# Nanobody edits against biotin carboxyl carrier protein

The target was a bacterial biotin carboxyl carrier protein, the component of acetyl-CoA carboxylase that carries biotin.

Target sequence: MKTITEIIAPLPGIFYKKPSPESQEFKKEGDIVNIGDTLFLIEVMKTFNSIESEVSGKLVKYTLENEEPVNVGQVIAIIESES

The site lay along the target's N-terminal strand and took in neighbouring strands and loops. The binder was a nanobody (VHH).

Starting sequence: QVQLVESGGGLVQAGGSLRLSCAVSGRTVSTLPMGWFRQAPGKEREFVAGISALTGKTYVADSAKGRFTISRDNAKNSVYLQMDSLKPEDTALYYCAAAPLRYTFTFQRPEEYDYWGQGTQVTVSS

Predicted structure:
């Protein structure tokens, strides 16, 4: 059974695909992700939060580019898994 | 206080159609990821279809692809399940469910949904 996991913003913030401007992105679309892998950072009220995957699967989509603002309820990423 | 009320179930012959409705109160429907689940006697509750908050992206279980469509009407604060080409195997109690916003949300997992309706019965005769 294929499952769909959405990573959804519960608060507004700023999305970062990489840990610094000079770094490679944490993940790319098409990558396999494992539980605990960092997917992105989100800056909320000047605090950077590391968002780690809670599922194993394929990262099929990021909806934002590095440094884009994130709105409440916005889907940030989609992961497909086999269960 | 979020409340969900399903309606539209009934008895229908195989090959027929039904539209289920889920009226949402206490919250604007577009702010909640939502899903339809069903449970036949002696079986576990299973995912049928889901709809994302805001964007309204939809997901349909393999057993229902091409036959069932989930949609949302923001003006009526409601979610619908259009069921076409019904089969006796679709006979079940159908539940509408919703979740608050969290970073991680998996549509197929019933335990991720906080709010549930009481269900509406769909019976498909051969």

Numbering is sequential along each chain and follows no antibody scheme. All structures and binding outcomes here were computed, not measured.

In the starting design, the binder's CDR3 loop lay alongside the target strand, with Y103, F105 and F107 forming backbone hydrogen bonds to target I8, E6 and I4 respectively. CDR2 reached target I4, E6, G73 and I78. Each round edited the running best and was compared with it.

## The strand pairing and its CDR1 and CDR2 flank

Round 1 combined A53K, T106L and F107I. Binder A53 had grazed target G73, T106 had hydrogen-bonded to target T5, and F107 had paired with target I4 while resting against E6. The variant ranked far lower, and the model could not place it reliably. Losing the threonine hydroxyl or the aromatic ring may have mattered, but no single edit could be blamed.

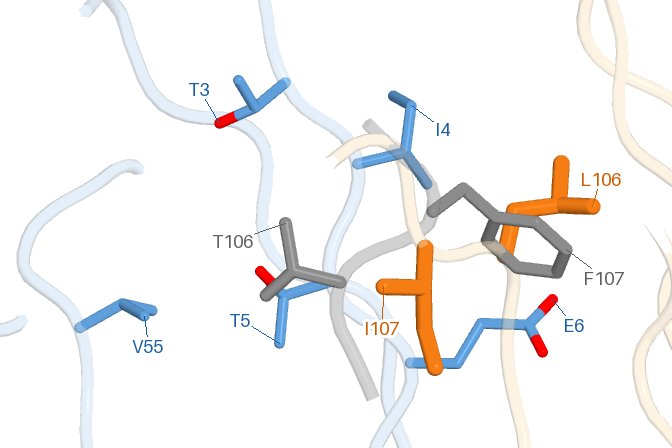
T106L and F107I laid onto the earlier pose near target T3, I4, T5 and E6, with old side chains gray, new ones orange and target residues blue. These views use one predicted model apiece and draw its polar contacts as dashes; the description keeps to bonds found in a majority of the models.

Round 2 made P33I in CDR1, where the proline had only brushed target I8. The result was a large predicted loss. Isoleucine made the same marginal contact, while binder Q108 gained target I4 and binder Y103 lost target I42. These small shifts did not explain so large a drop.

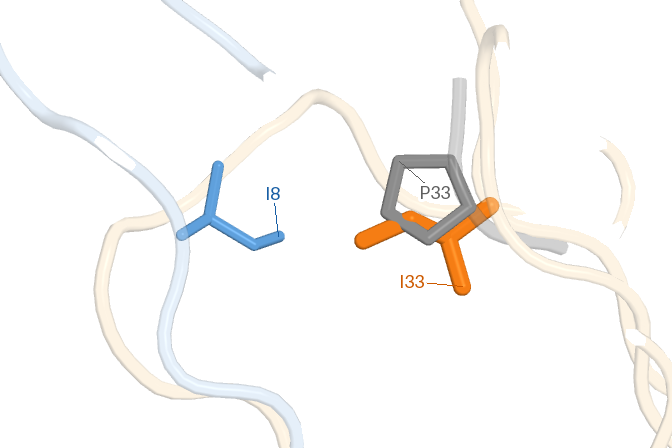
P33I beside target I8.

In round 3, L54H, Y59K and Q108K came together. Binder L54 had lain against target G73, Y59 had covered target I4 and E6 and hydrogen-bonded to E6, and Q108 had touched target T3 and bonded to the I4 backbone. The design came out far behind in the prediction. No dependable complex emerged, perhaps because contacts in two loops were disturbed at once.

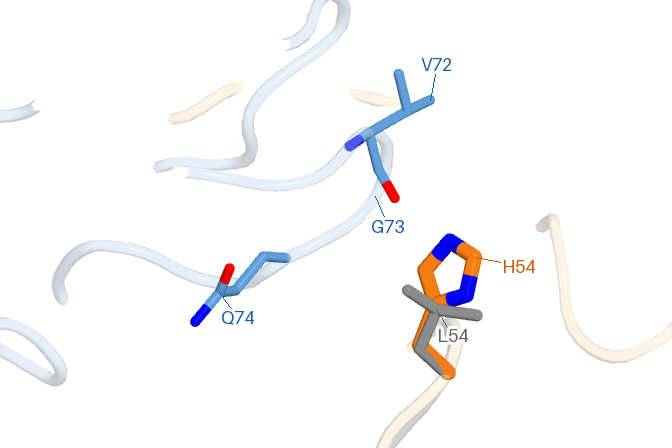
L54H laid onto the earlier pose, near target V72, G73 and Q74.

Round 4 tried L54F alone, replacing the CDR2 leucine that sat against target G73. It ranked lower. Phenylalanine reached target V72 as well as G73, and binder Q108 picked up target I4. The added contact brought no benefit, possibly because a rigid ring fitted this target loop less comfortably.

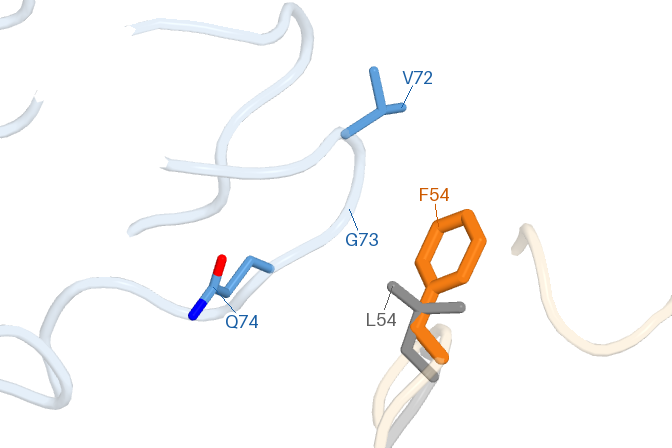
L54F with target V72, G73 and Q74.

## CDR3 side chains along the strand

Round 5 introduced Q108D, where glutamine had leaned on target T3 and hydrogen-bonded to the I4 backbone. By the model, this variant was much less likely to bind. Its placement on the target was uncertain. Aspartate is shorter, charged and lacks a side-chain hydrogen-bond donor, so it probably could not stand in for the amide.

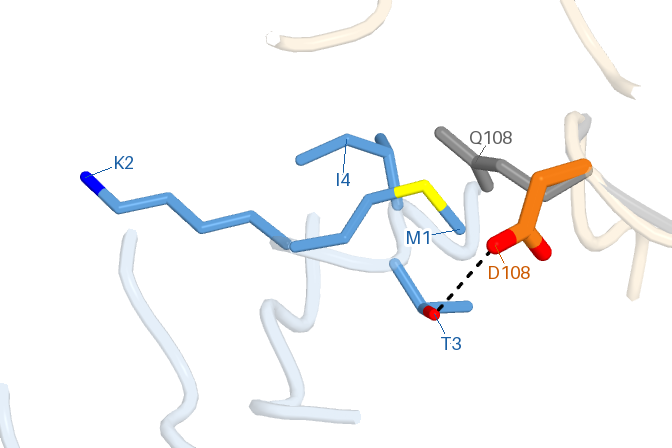
Q108D near target M1, K2, T3 and I4.

The edit in round 6 was F105I. The phenylalanine had paired its backbone with target E6 and rested on I8. The change was expected to reduce affinity sharply. Isoleucine kept both interactions, so the contacts alone gave no explanation. The ring may have supported the shape of CDR3 in a way that a branched side chain could not.

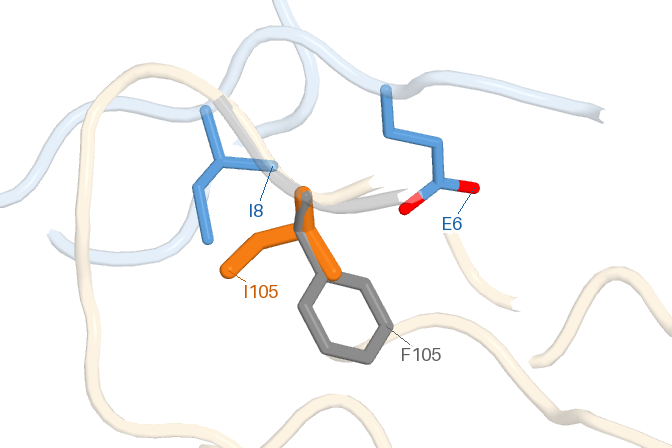
F105I with target E6 and I8.

Round 7 made T106S, removing a methyl group from the residue that hydrogen-bonded to target T5. It ranked far below the running best. Serine retained the bond, and binder Q108 gained a contact with target M1. A hydroxyl was evidently not enough, and threonine's branching, which favors an extended backbone, may have steadied the pairing.

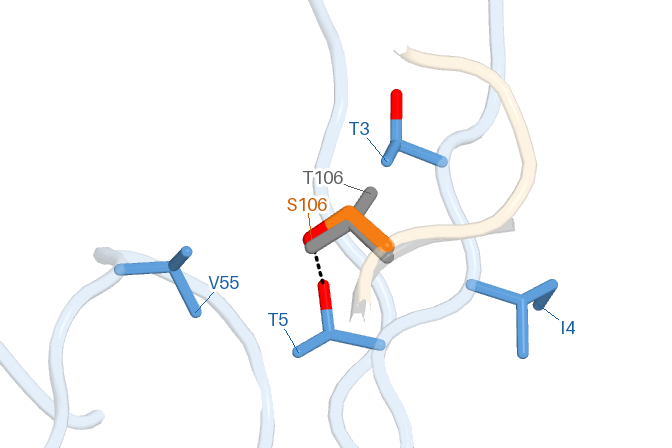
T106S among target T3, I4, T5 and V55.

## CDR3 around target P10

Round 8 changed adjacent residues with L101W, R102H and Y103L. Binder L101 had contacted target P10 and G73, and R102 had skimmed target I8. Binder Y103 had paired with I8 and lain against target P10, I42 and I51. A large predicted loss followed, with no trustworthy binding geometry. Redistributing bulk around P10 may have spoiled the fit, though the edits could not be separated.

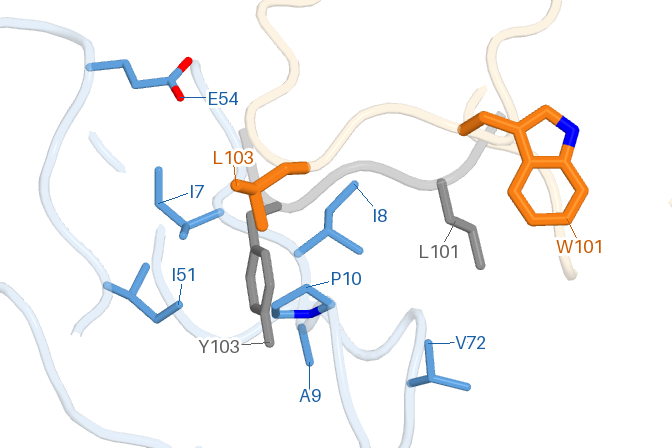
Y103L and L101W near target I8, P10, I51 and V72.

Round 9 made Y103R alone, replacing the tyrosine that covered target P10, I42 and I51. It came out ahead in the prediction and became the running best. Arginine kept the I8 backbone bond and the P10 and I51 contacts, added a hydrogen bond to the target E52 backbone, and lay against target E54 in a salt bridge. Elsewhere, binder L101 traded target G73 for I8, while binder T106 and Q108 gained target T3 and I4 respectively. Arginine's aliphatic stem and charged tip plausibly suited a hydrophobic patch with an acidic rim, although removing the ring may have mattered as much as adding the charge.

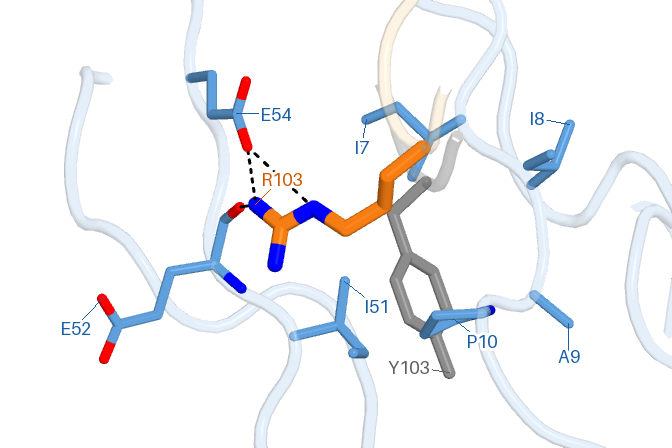
Y103R with target I8, P10, I51, E52 and E54.

## The surroundings of target E6 and I8

Round 10 added P33R, L54R and G56D to the Y103R design. Binder P33 and G56 had no persistent target contact, and L54 sat by the target G73 loop. The ranking was essentially unchanged, and the edits were not kept. Binder R33 formed a salt bridge with target E6, R54 bonded to the target V72 backbone, and D56 found no lasting partner. Binder K57 and Y59 lost their packing against target I78 and E6 respectively, so gains and losses may have cancelled.

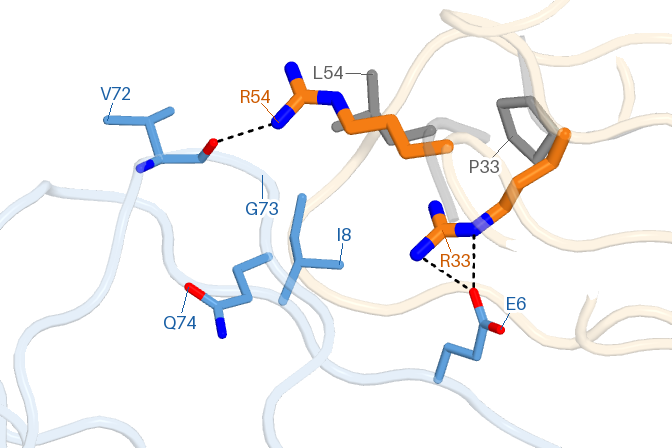
L54R and P33R with target E6, I8, V72, G73 and Q74.

Round 11 combined P33R with P100E and E111S, all at binder positions without a stable target contact. This was a predicted gain, and all three edits were carried forward. Binder R33 again bridged to target E6, this time with the CDR2 packing intact, while E100 and S111 stayed unengaged. The salt bridge was the most visible candidate for the gain, but effects of the other edits on CDR3 shape could not be excluded.

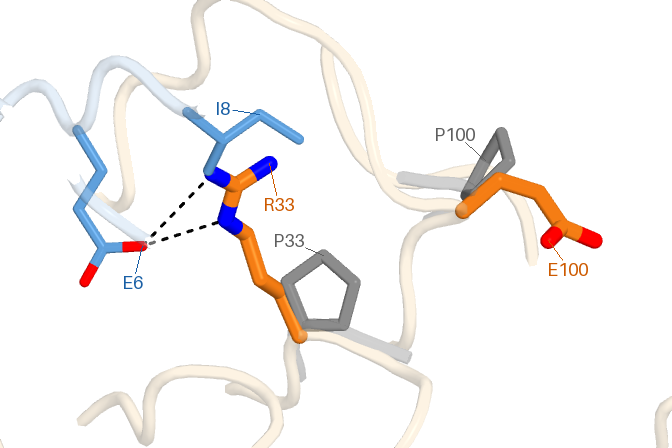
P33R and P100E with target E6 and I8.

Round 12 tested F105W, at the residue whose backbone paired with target E6. The variant fell far behind in the prediction and had no well-defined position on the target. Tryptophan can make the same backbone bond, so the likelier problem was fitting its larger ring into a space suited to phenylalanine.

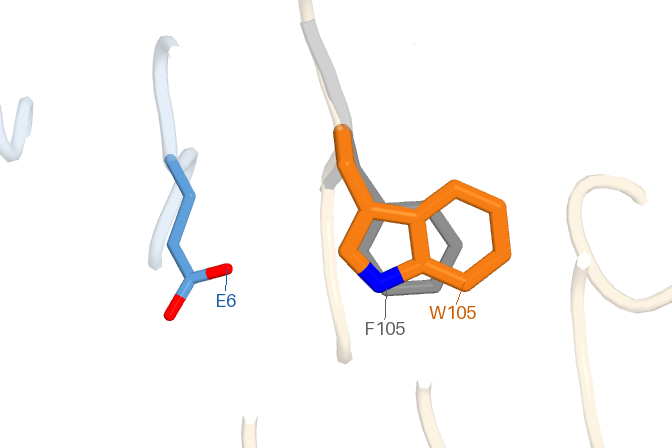
F105W beside target E6.

In round 13, L101V shortened a leucine that by then made only glancing contact with target I8 and G73. The edit was expected to reduce affinity. Valine still brushed I8 but no longer reached G73. So faint a contact was a weak explanation, and branching nearer the backbone may also have altered the loop.

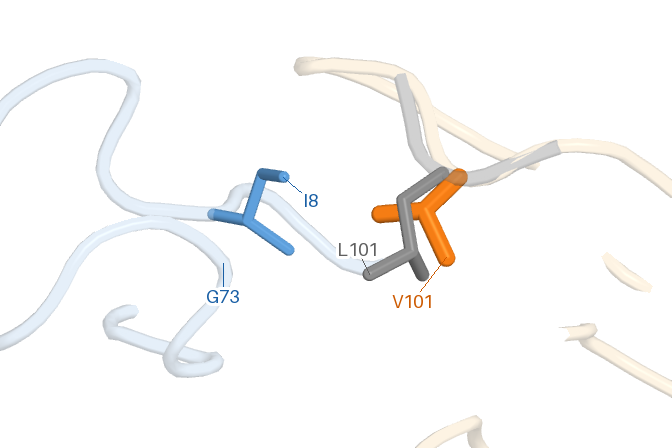
L101V with target I8 and G73.

## Both ends of the paired strand, with CDR2

Round 14 brought together S52R, R103D and Q108Y. Binder S52 had hydrogen-bonded to target E6, and R103 had engaged target I8, P10, I51, E52 and E54. Binder Q108 had touched target M1 and T3 and bonded to the I4 backbone. The design ranked far lower, and no credible complex was predicted. Aspartate near target E54 could have been repelled, but the bulkier residues at binder positions 52 and 108 were also plausible causes.

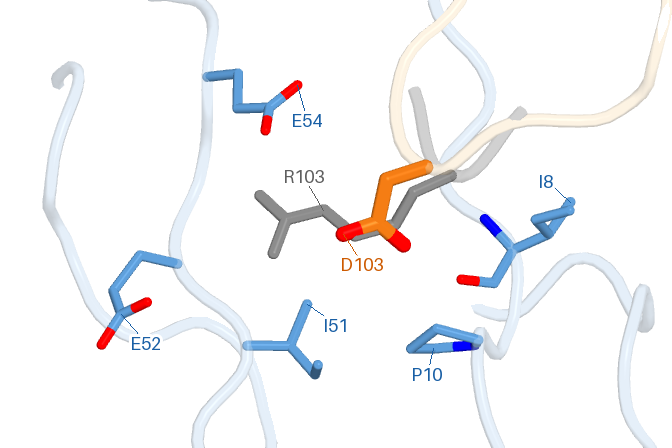
R103D laid onto the earlier pose, among target I8, P10, I51, E52 and E54.

Round 15 made L54Y, L101E and Q108V. Both leucines had lightly touched target G73, with L101 also near target I8, while Q108 had held target M1, T3 and the I4 backbone. The model judged binding much less likely and settled on no reliable arrangement. Valine could not supply glutamine's side-chain hydrogen bond, and glutamate would have brought charge to a nonpolar spot, though each edit's share was unknown.

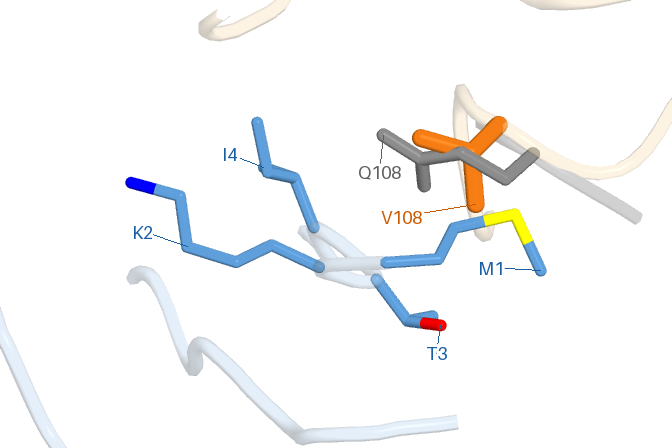
Q108V near target M1, K2, T3 and I4.

## The acidic side chains of target E6 and E54

Round 16 tried R33N, replacing the arginine that formed a salt bridge with target E6. The predicted loss was large. Asparagine scarcely reached E6, binder L54 and T55 settled against target V75, and binder K57 lost target I78. This single edit suggested that arginine's length and positive charge mattered in the running best.

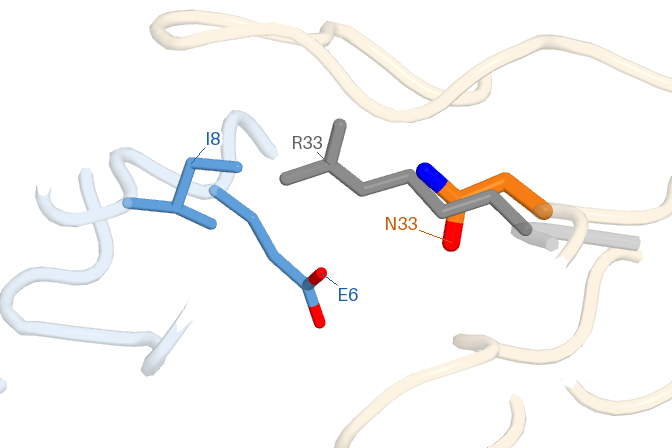
R33N with target E6 and I8.

In round 17, the edits were S52H, Y59K and F105Y. All three original residues had hydrogen-bonded to target E6, F105 through its backbone, and Y59 had also lain over target I4 and E6. The variant came out far behind, and its predicted placement was unreliable. Reshaping several partners of E6 together probably disrupted a close fit, even though lysine offered a complementary charge.

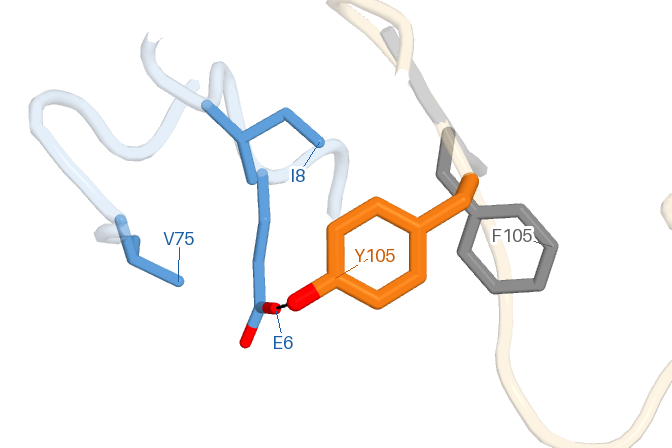
F105Y near target E6, I8 and V75.

Round 18 combined R33N, S52W and F105E. The old residues had held target E6 through a salt bridge, a hydrogen bond and backbone pairing respectively. Affinity was expected to drop steeply, and the model found no convincing complex. R33N had already been damaging alone, and tryptophan's bulk or a new negative charge near E6 may have added to the harm.

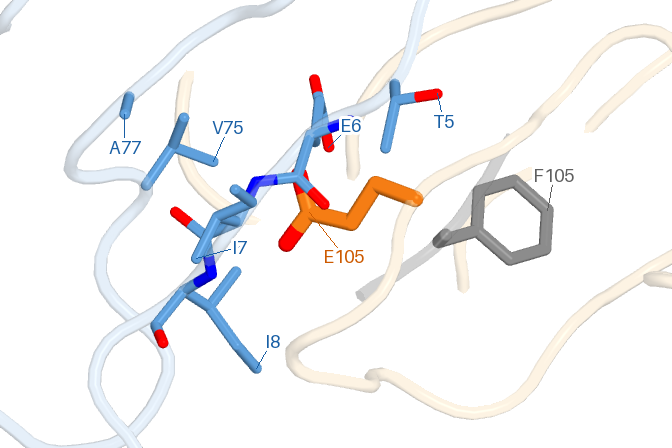
F105E laid onto the earlier pose, near target T5, E6, I7, I8, V75 and A77.

Round 19 made R103V. The arginine had paired with target I8, contacted P10 and I51, bonded to the E52 backbone and bridged to E54. The variant ranked about level with the running best, which kept its arginine. Valine retained only the I8 backbone bond and the P10 contact. Arginine's polar interactions therefore seemed dispensable in this background, which cautioned against crediting the round 9 gain to its salt bridge.

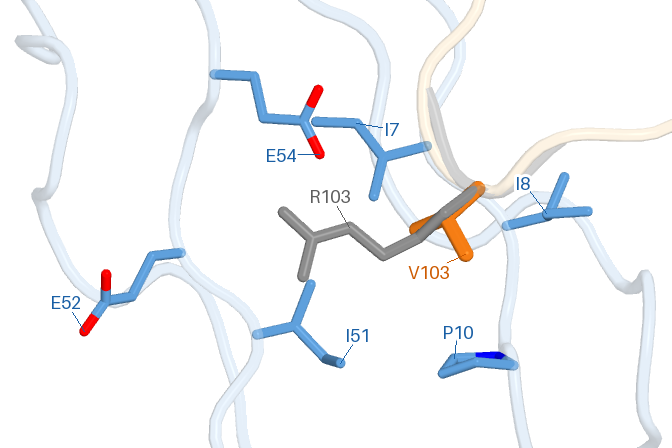
R103V with target I7, I8, P10, I51, E52 and E54.

## The whole interface

The best design overall came from round 11 and carried P33R, P100E, Y103R and E111S. It ranked far higher than the start, and its interface was predicted with confidence.

Final sequence: QVQLVESGGGLVQAGGSLRLSCAVSGRTVSTLRMGWFRQAPGKEREFVAGISALTGKTYVADSAKGRFTISRDNAKNSVYLQMDSLKPEDTALYYCAAAELRRTFTFQRPSEYDYWGQGTQVTVSS

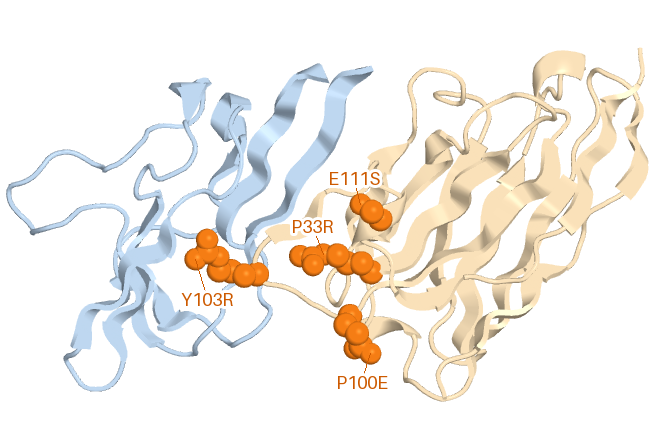
The final complex, with the target pale blue, the binder pale orange and side chains that differ from the start as orange spheres.

The predictions favored a binder that paired CDR3 with the target's N-terminal strand, using the backbones of positions 103, 105 and 107 against target I8, E6 and I4. Side chains along that stretch mattered too. Single edits supported phenylalanine at 105 over isoleucine or tryptophan, threonine at 106 over serine, glutamine at 108 over aspartate, and leucine at nearby 101 over valine. Binder position 103 was more tolerant: arginine outranked tyrosine, and valine later matched arginine.

Around target E6, the predictions favored a long, positive side chain at binder position 33, alongside hydrogen bonds from binder S52 and Y59. Those two residues and binder F107 were changed only in combinations, all of which fared much worse, so their individual needs remained unresolved. Binder K57 against target I78 and binder T104 against target E54 completed the interface but were never edited.

By the model, the things to avoid were resizing the side chains at binder positions 105, 106 and 108, putting a shorter neutral residue at 33 or an aromatic ring at 54, and replacing several partners of target E6 at once. Neither keeping a contact nor adding one guaranteed a design that ranked as high.